User: The target is the transcription factor Pcc1 from Methanomicrobia, possibly just one domain of it, and the binder is an antibody Fv.

Target sequence: MRGRAEIIFELPDSEVVLNALKPELDDDLHRGRVEIRAANNGLLLTVEGDDVVSLRAALNTWLRLVRICVEMIEI

Starting design: VH: QVQLVQSGAEVKETGESLNISCKVSGNSSTDYWISWVRQMPGNGLEWMGRIYFSVGVTNYRPSFQGHVTISADKSTSTAYLQWRSLKASDTAMYYCARSKPMRFGGIVLRSTFDIWGQGTMVTVSS VL: EIVMTQSPLTLPVTPGAPASISCRSSQSLLNFDGKNYLDWYLQKPGQSPQLLIYLASNRASGVPDRFSGSGSGTDFTLKISRVEAEDVGVYYCMQLFSDYDFGQGTRLEIK

This is the structural model for those sequences.
């Protein structure tokens, strides 16, 4: 069963985080399945998967990527 | 009790700018989306885009991307729909509508337009 | 973009008779949570749209039980068991699975 879900991140340097994430958006594995939108104080991540397992895997992957980017900027 | 109160009717000429507003009253948080919906004369409803009030993130229908700007001012609880240069085809009734995200763990799911503004009629003469 | 197609576009109904409105989507609206992301709105003459049915089959607060929604995937139906004069207006289905797309509307008329 395919699915679509969103995550809203509240963070101050969202454009910097988006720019750090852009290379991952162009990956063949993520093409057309993930969208990220930024504003000054946050990000909207939209993820689509063909089933619950792939959707959860994509969500977990992108949560980890966003966390890593946020941690790298704080250093 | 939540209400969405829109700014008054506008009569404009092509090429002019315009900013119409949607004031949210009675909402205890900023955890909601405001969408703008267009209804051209004699026609149906068309979603234009939305803004998440607490963060300011926007999402547009592609056909409206670059033609309109959706923004919000948290201090006044007001969302805006703005044109830099109006076209005659922008003549329409414009509604704002609220949706509260459904939260499921750490993810957000879309929800219905449960509260609507009264509409703002925009007339653009050529 | 998901194309939403309503039929009929105009529906004349004798008072007290049942009415049925069809809505079809170009893609399935069934999400991983088991819900169909399809709403029905009513726009009475001169008024803003109002929520009637959400997530295919749930009546919004204050909506009479003569209104019911059903369907799954790509095919959805709104039924009114006994049409009343106050039911006149334009009925829109709307998908909310991927952004938002409305159907063309069905204008319900009393004949």
């Amino acid at each position: 069963m395919r699915g679509r879900a969103e995550i809203i991140f509240e963070l101050p340097d969202s454009e910097v985080v988006l720019n750090a994430l852009k290379p991952e958006l162009d990956d063949d594995l993520h093409r057309g399945r993930v969208e990220i939108r930024a504003a000054n104080n946050g990000l909207l991540l939209t993820v689509e998967g063909d089933d619950v397992v792939s959707l959860r895997a994509a969500l977990n992957t992108w949560l980890r990527l966003v966390r890593i980017c946020v941690e790298m900027i704080e250093i | 009790q939540v209400q969405l109160v829109q700014s008054g009717a506008e009569v404009k000429e092509t090429g002019e700018s315009l900013n119409i507003s949607c004031k949210v009253s009675g909402n205890s948080s900023t955890d909601y989306w405001i969408s703008w919906v267009r209804q051209m004369p004699g026609n149906g409803l068309e979603w234009m885009g939305r803004i998440y009030f607490s963060v300011g993130v926007t999402n547009y229908r592609p056909s409206f991307q670059g033609h309109v700007t959706i923004s919000a001012d948290k201090s006044t609880s007001t969302a805006y729909l703005q044109w830099r240069s109006l076209k005659a085809s922008d003549t329409a009734m414009y509604y704002c509508a609220r949706s509260k995200p459904m939260r499921f763990g750490g993810i957000v799911l879309r929800s219905t337009f449960d509260i609507w503004g009264q509409g703002t009629m925009v007339t653009v003469s050529s | 973009e998901i194309v939403m197609t309503q039929s009929p576009l105009t529906l004349p109904v004798t008072p007290g008779a049942p009415a049925s409105i069809s809505c079809r989507s170009s893609q399935s609206l069934l999400n991983f949570d088991g819900k169909n992301y399809l709403d029905w709105y009513l726009q009475k003459p001169g008024q803003s749209p109002q929520l009637l049915i959400y997530l295919a089959s749930n009546r919004a607060s204050g909506v009479p039980d003569r209104f019911s929604g059903s369907g799954s995937g790509t095919d959805f139906t709104l039924k009114i068991s006994r049409v009343e004069a106050e039911d006149v207006g334009v009925y829109y289905c709307m998908q909310l699975f991927s952004d938002y797309d409305f159907g063309q509307g069905t204008r319900l008329e009393i004949k």

Where does the antibody sit?

Reply: It covers the target's N-terminal stretch and first strand, M1 to E10, along with neighboring strands and the helix residues L55 and L59. Light CDR1 and CDR3 meet target M1 to R4, heavy CDR3 runs along target A5 to I8, and heavy CDR2 lies over target I8, R37 and L44. Numbering is sequential along each chain.

Every structure here is computed rather than measured, and each effect rests on a prediction model's assessment of the interface.

User: The first trial combines heavy Y52->R, heavy G56->D, light F32->L and light G34->W. What happens?

Reply: The set is computed to be strongly unfavorable against the start. Originally, heavy Y52 rests on target I8, while light F32 contacts target G3 and L55 and shares a backbone hydrogen bond with target R2. Both glycines only graze the target. The mutant cannot be placed reliably, so its contacts offer no explanation.

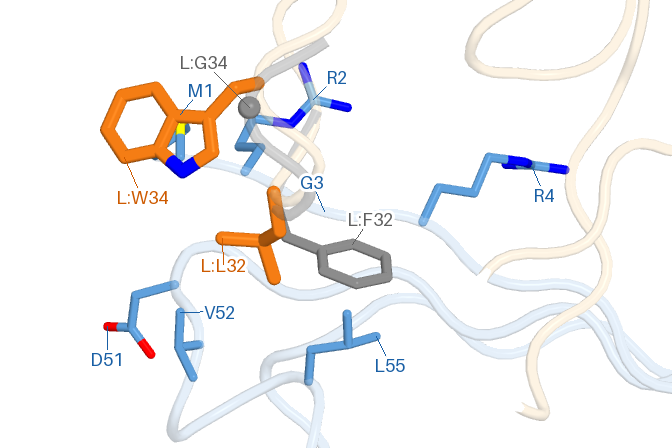
Light F32->L and light G34->W near target M1 to R4 and L55, with old side chains gray, new ones orange and target residues blue. Dashes in these pictures mark polar contacts in a single prediction; the text follows the consensus of the predictions, so the two can differ.

User: What about heavy N59->D, heavy I107->V, light S28->N and light D99->Y?

Reply: Together they are computed to be unfavorable. Heavy D59 gains a salt bridge with target R37, light N28 keeps the backbone hydrogen bond to target R2, and light Y99 makes little contact. The shorter heavy V107 retains target I7 but loses A5 and L59. That lost nonpolar contact may outweigh the new charge pair, though neither is isolated.

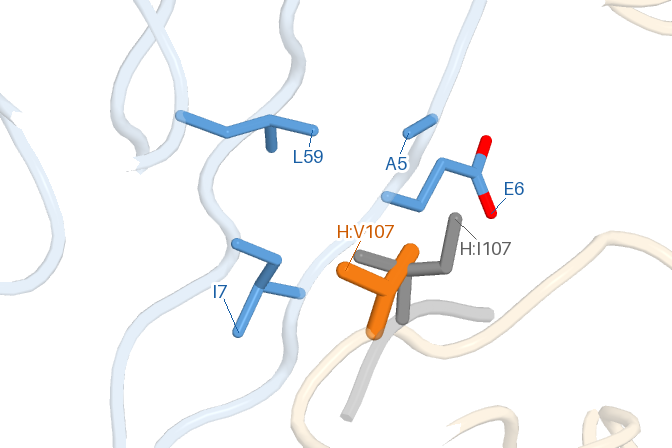
Heavy I107->V beside target A5, I7 and L59.

User: And light S98->N alone?

Reply: It is computed to be neutral. Asparagine lies against target R4 as serine does and adds a hydrogen bond to it, perhaps merely replacing one with water. The starting design remains the running best.

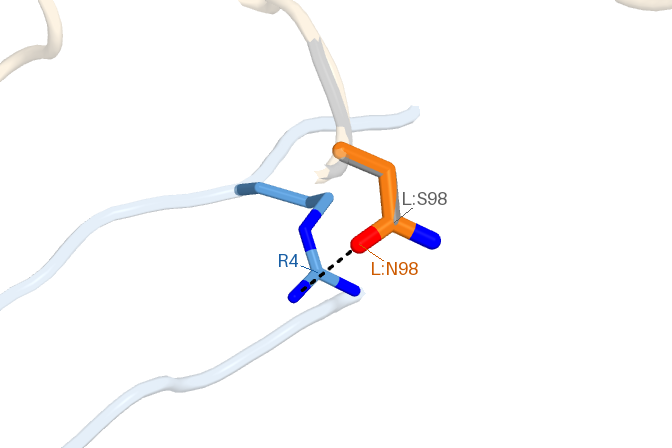
Light S98->N beside target R4.

User: How do heavy Y52->Q, heavy L109->Y, light N31->T and light F97->Y fare?

Reply: This trial is computed to be unfavorable. Heavy Q52 still meets target I8, and light Y97 adds a hydrogen bond to target E48. However, heavy Y109 leaves target A5, light T31 loses the bond to the target R4 backbone, and the unchanged heavy V108 loses its backbone pairing with target E6. A looser hold on the first strand is a plausible cause.

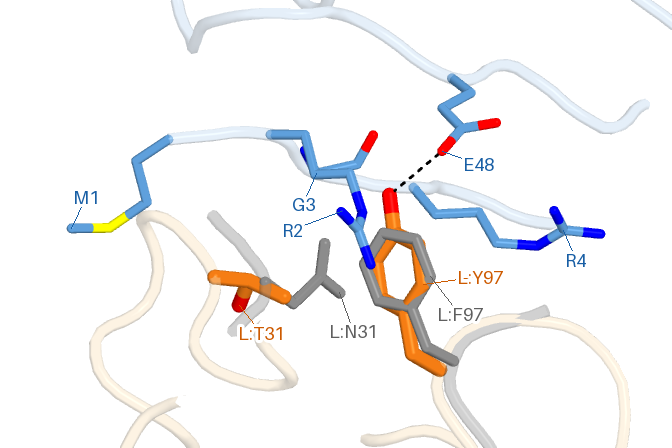
Light F97->Y and light N31->T with target M1 to R4 and E48.

User: What does light F97->N do?

Reply: The mutation is computed to be unfavorable. Phenylalanine spreads across target R2, G3 and R4, whereas asparagine leaves just a backbone hydrogen bond to R4. Heavy V108 also stops packing against target E6. A broad ring probably suits this spot because target G3 has no side chain, leaving a flat surface to cover.

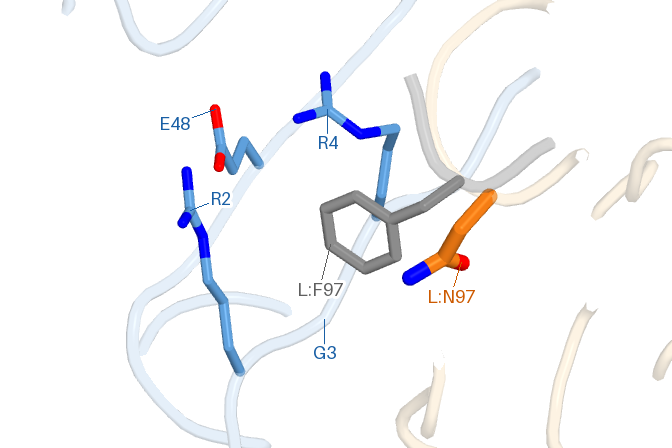
Light F97->N with target R2, G3, R4 and E48.

User: What does heavy G106->Y do?

Reply: It is computed to be favorable and becomes the running best. Glycine only brushes target I7. Tyrosine lies against I7, reaches L63 on the target helix and hydrogen-bonds to target N60. The gain likely comes from covering nonpolar surface between strand and helix.

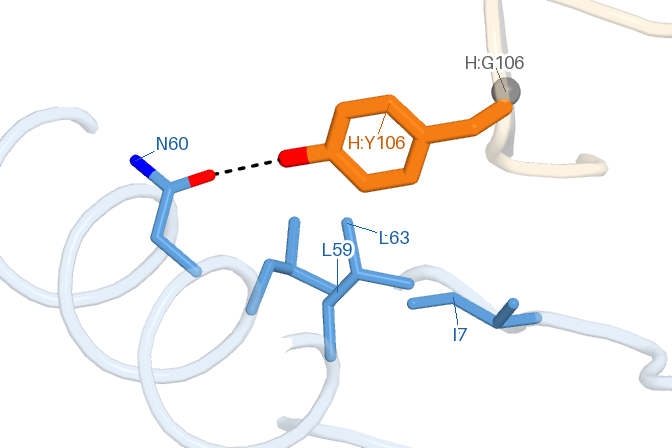
Heavy G106->Y among target I7, L59, N60 and L63.

User: With that carried forward, what about light N31->S?

Reply: That is computed to be unfavorable. Asparagine hydrogen-bonds to the target R4 backbone, while serine, apparently too short, only skims target M1 to G3. Farther away, heavy Y106 gains a backbone bond with target I8 but loses target L63, and heavy I107 loses target A5 and L59. Light N31 may therefore help position the whole interface.

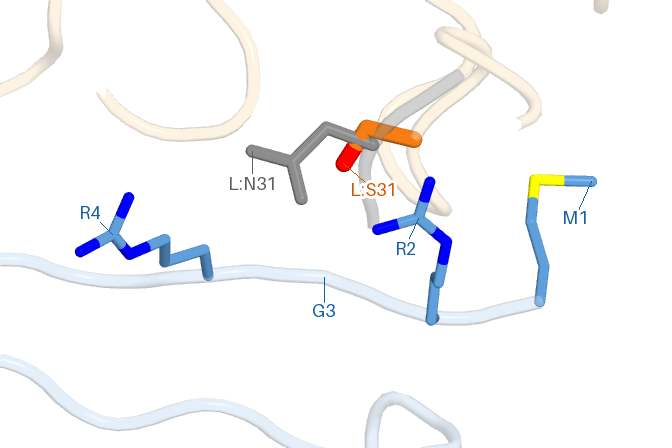
Light N31->S beside target M1 to R4.

User: What comes of heavy R103->L, heavy Y106->R, light N31->Q and light F97->I?

Reply: The combination is computed to be strongly unfavorable. Heavy R103 has little contact to lose, but heavy R106 gives up tyrosine's contacts with the target helix. Light Q31 misses the target R4 backbone bond despite keeping an amide, and light I97 scarcely reaches the surface that phenylalanine covers. These losses probably add up, in unknown shares.

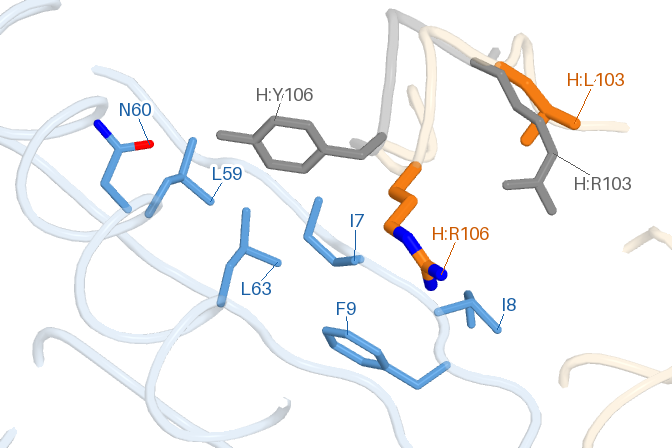
Heavy Y106->R and heavy R103->L near target I7, I8, N60 and L63.

User: And heavy K100->R?

Reply: The swap is computed to be neutral. Both residues are positively charged, and neither has a lasting contact with the target. The running best keeps lysine.

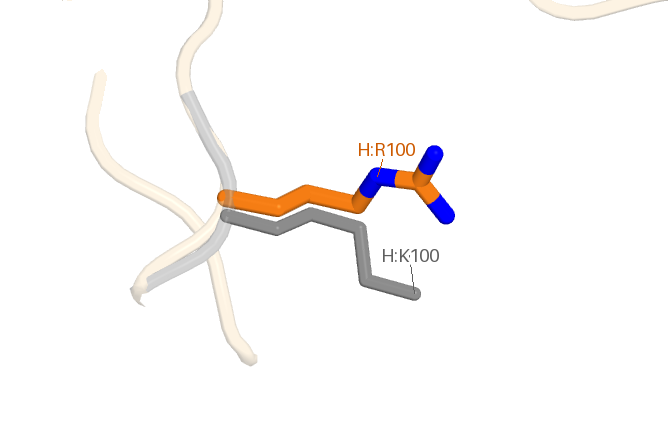
Heavy K100->R, with no target residue close enough to draw.

User: How does heavy V108->K fare?

Reply: It too is computed to be neutral and is not kept. Lysine no longer packs against target E6, but preserves the backbone hydrogen bond with it and the contact with target I8. The position may be tolerant because that bond needs no particular side chain, and lysine's carbon stem can cover I8.

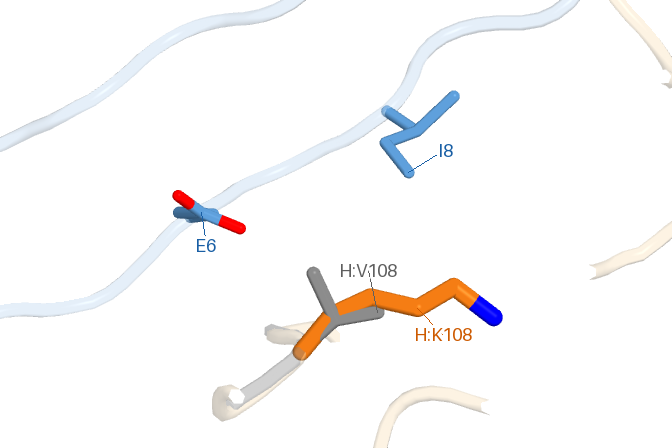
Heavy V108->K beside target E6 and I8.

User: What about heavy R110->N?

Reply: This mutation is computed to be favorable, and it joins heavy Y106 in the running best. Arginine forms a salt bridge with target E6, which asparagine hardly reaches, so the contacts do not explain the gain. Possibly a second arginine is unhelpful where heavy R50 already pairs with that glutamate.

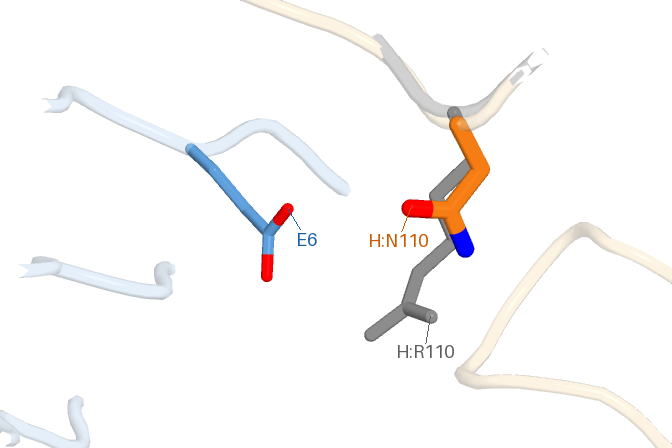
Heavy R110->N beside target E6.

User: What follows from heavy N59->D, heavy L109->Y, light S98->N and light D99->L?

Reply: They are computed to be strongly unfavorable as a group. Heavy D59 again forms a salt bridge with target R37. Light N98 matches serine's contacts with target R4, which now include a hydrogen bond, and light L99 loses only a marginal contact. Heavy Y109, however, leaves target A5, and heavy I107 loses target A5 and L59. Tyrosine may fit poorly at heavy 109, though it never appears alone.

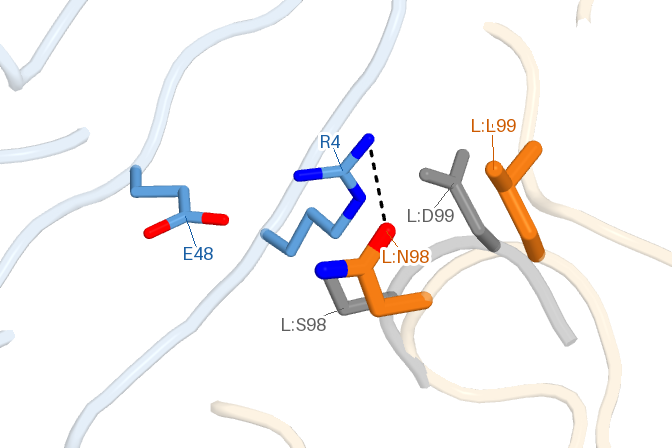
Light S98->N and light D99->L near target R4 and E48.

User: And heavy M102->L, heavy V108->I, light L29->D and light D99->Q?

Reply: This set is computed to be favorable, so all four enter the running best. Heavy I108 keeps valine's contacts with target E6 and I8, while the other three new residues make no consistent contact. Elsewhere, heavy V55 gains target I8, and the heavy T58 backbone bonds to target R37 as heavy N59 leaves it. Heavy D31 also comes near the like-charged target E10. A subtly better fit is possible, but no single mutation can take the credit.

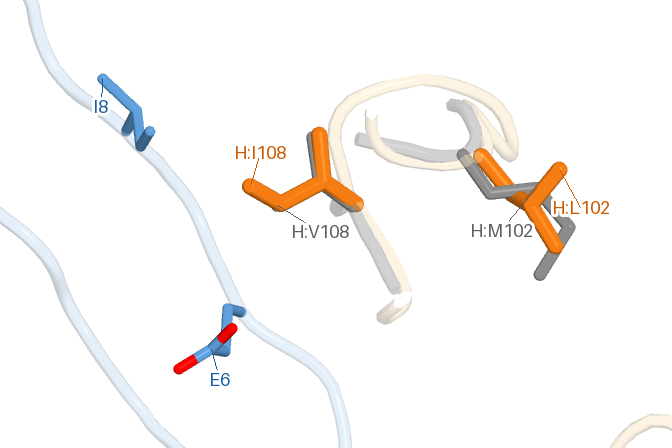
Heavy V108->I and heavy M102->L with target E6 and I8.

User: What happens with heavy Y52->D?

Reply: On its own, it is computed to be strongly unfavorable. Aspartate still touches target I8, but heavy W33 loses target L44 and heavy V55 loses target N41, even as heavy V57 gains contacts. A small charged group is probably a poor substitute for a ring over isoleucine, especially on a strand carrying the acidic target E6 and E10.

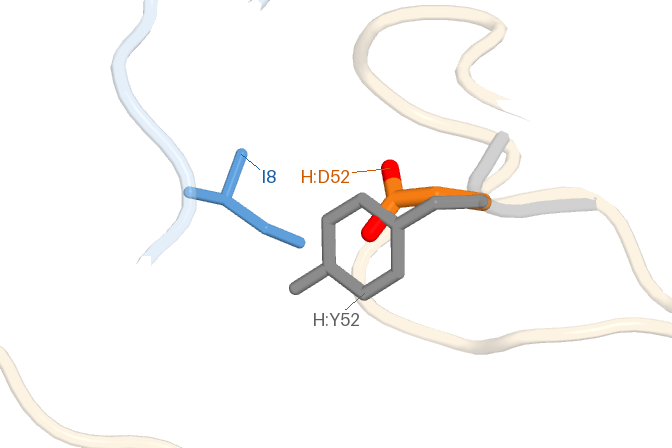
Heavy Y52->D beside target I8.

User: How about heavy V57->I, heavy L102->P, light N31->D and light S98->G?

Reply: The result is computed to be strongly unfavorable. Heavy I57 keeps target L44 and trades R37 for G42 and L43. Heavy P102 remains out of contact, though proline could reshape the loop. Light D31, lacking asparagine's side-chain donor, loses the target R4 backbone bond, and light G98 retains little contact with R4. Heavy Y106 and I107 also lose target L63 and L59, respectively. Any of these changes could contribute.

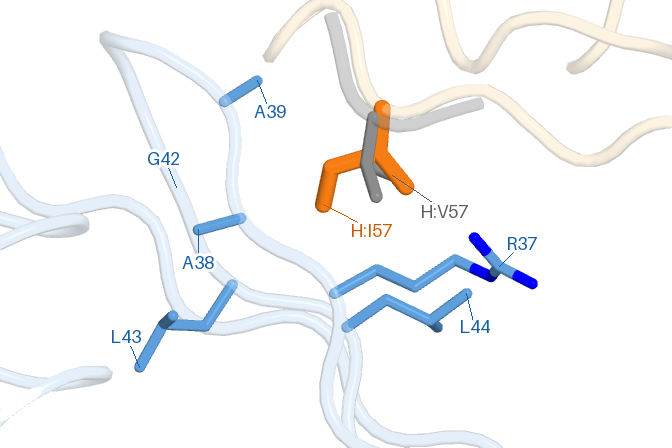
Heavy V57->I among target R37, A39, G42, L43 and L44.

User: What does light N31->A do?

Reply: Alanine is computed to be unfavorable here. Its methyl group cannot hydrogen-bond to the target R4 backbone and only grazes target M1 and R2. Light F32 picks up target V52, apparently without making up the loss. Every replacement tried at light 31 loses this bond, which suggests that both asparagine's length and its amide matter.

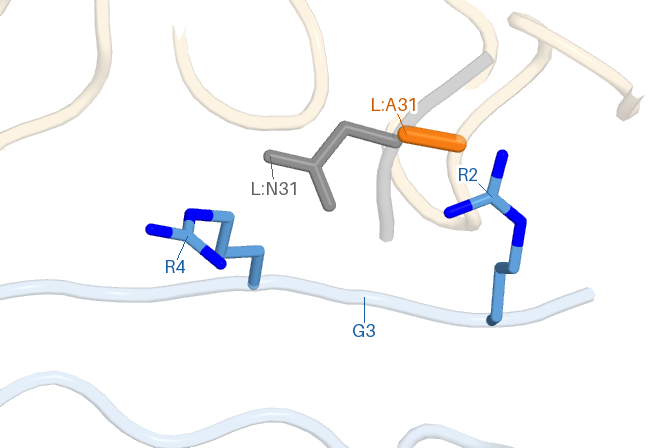
Light N31->A beside target R2, G3 and R4.

User: And heavy Y106->L?

Reply: The change is computed to be neutral, so tyrosine stays. Leucine retains target L63 without the I7 contact or the hydrogen bond to target N60. Since neither glycine nor arginine reaches L63, nonpolar contact there may be this position's main contribution.

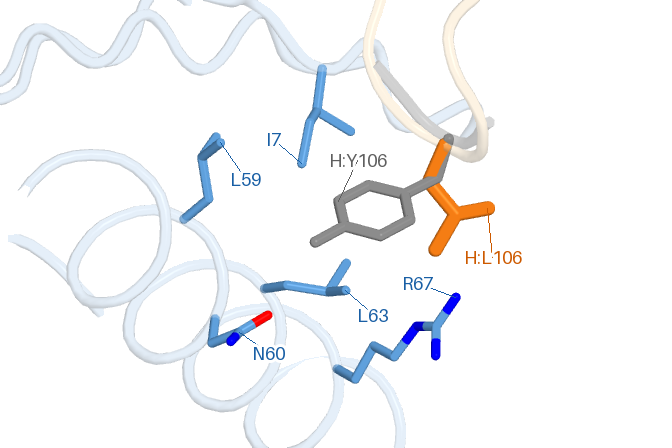
Heavy Y106->L among target I7, L59, N60 and L63.

User: Which design is best overall?

Reply: It is the one carrying heavy M102->L, G106->Y, V108->I and R110->N, with light L29->D and D99->Q. It is computed to be strongly favorable relative to the start, and its interface is predicted with confidence, though real binding is unknown.

Final design: VH: QVQLVQSGAEVKETGESLNISCKVSGNSSTDYWISWVRQMPGNGLEWMGRIYFSVGVTNYRPSFQGHVTISADKSTSTAYLQWRSLKASDTAMYYCARSKPLRFGYIILNSTFDIWGQGTMVTVSS VL: EIVMTQSPLTLPVTPGAPASISCRSSQSDLNFDGKNYLDWYLQKPGQSPQLLIYLASNRASGVPDRFSGSGSGTDFTLKISRVEAEDVGVYYCMQLFSQYDFGQGTRLEIK

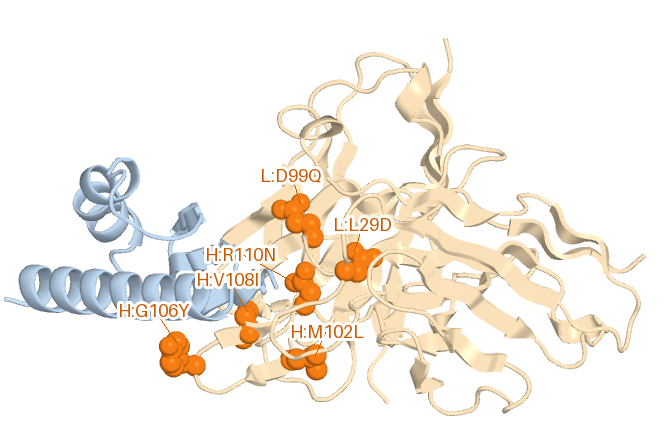
The whole final complex, with the target pale blue, the binder pale orange and side chains that differ from the start as orange spheres.

User: What does this target want from a binder?

Reply: The predictions favor hydrogen bonds to the backbone of its first strand, surrounded by nonpolar contacts. Light 31 is best as asparagine, bonding to target R4. Heavy 108 pairs its backbone with target E6 and accepts valine, isoleucine or lysine. Aromatic rings are favored at light 97, over target R2 to R4, and at heavy 52, over target I8.

Toward the target helix, the predictions favor tyrosine or leucine at heavy 106 to reach target L63. Heavy I107 on target A5, I7 and L59 and heavy L109 on target A5 also look worth keeping, although they change only in combined trials. At heavy 110, asparagine is preferred to arginine, with heavy R50 supplying the salt bridge to target E6.

The predictions argue against aspartate at heavy 52, replacing light N31 or removing the ring at light 97. They also give no support to adding a salt bridge or hydrogen bond at the expense of contacts along the first strand.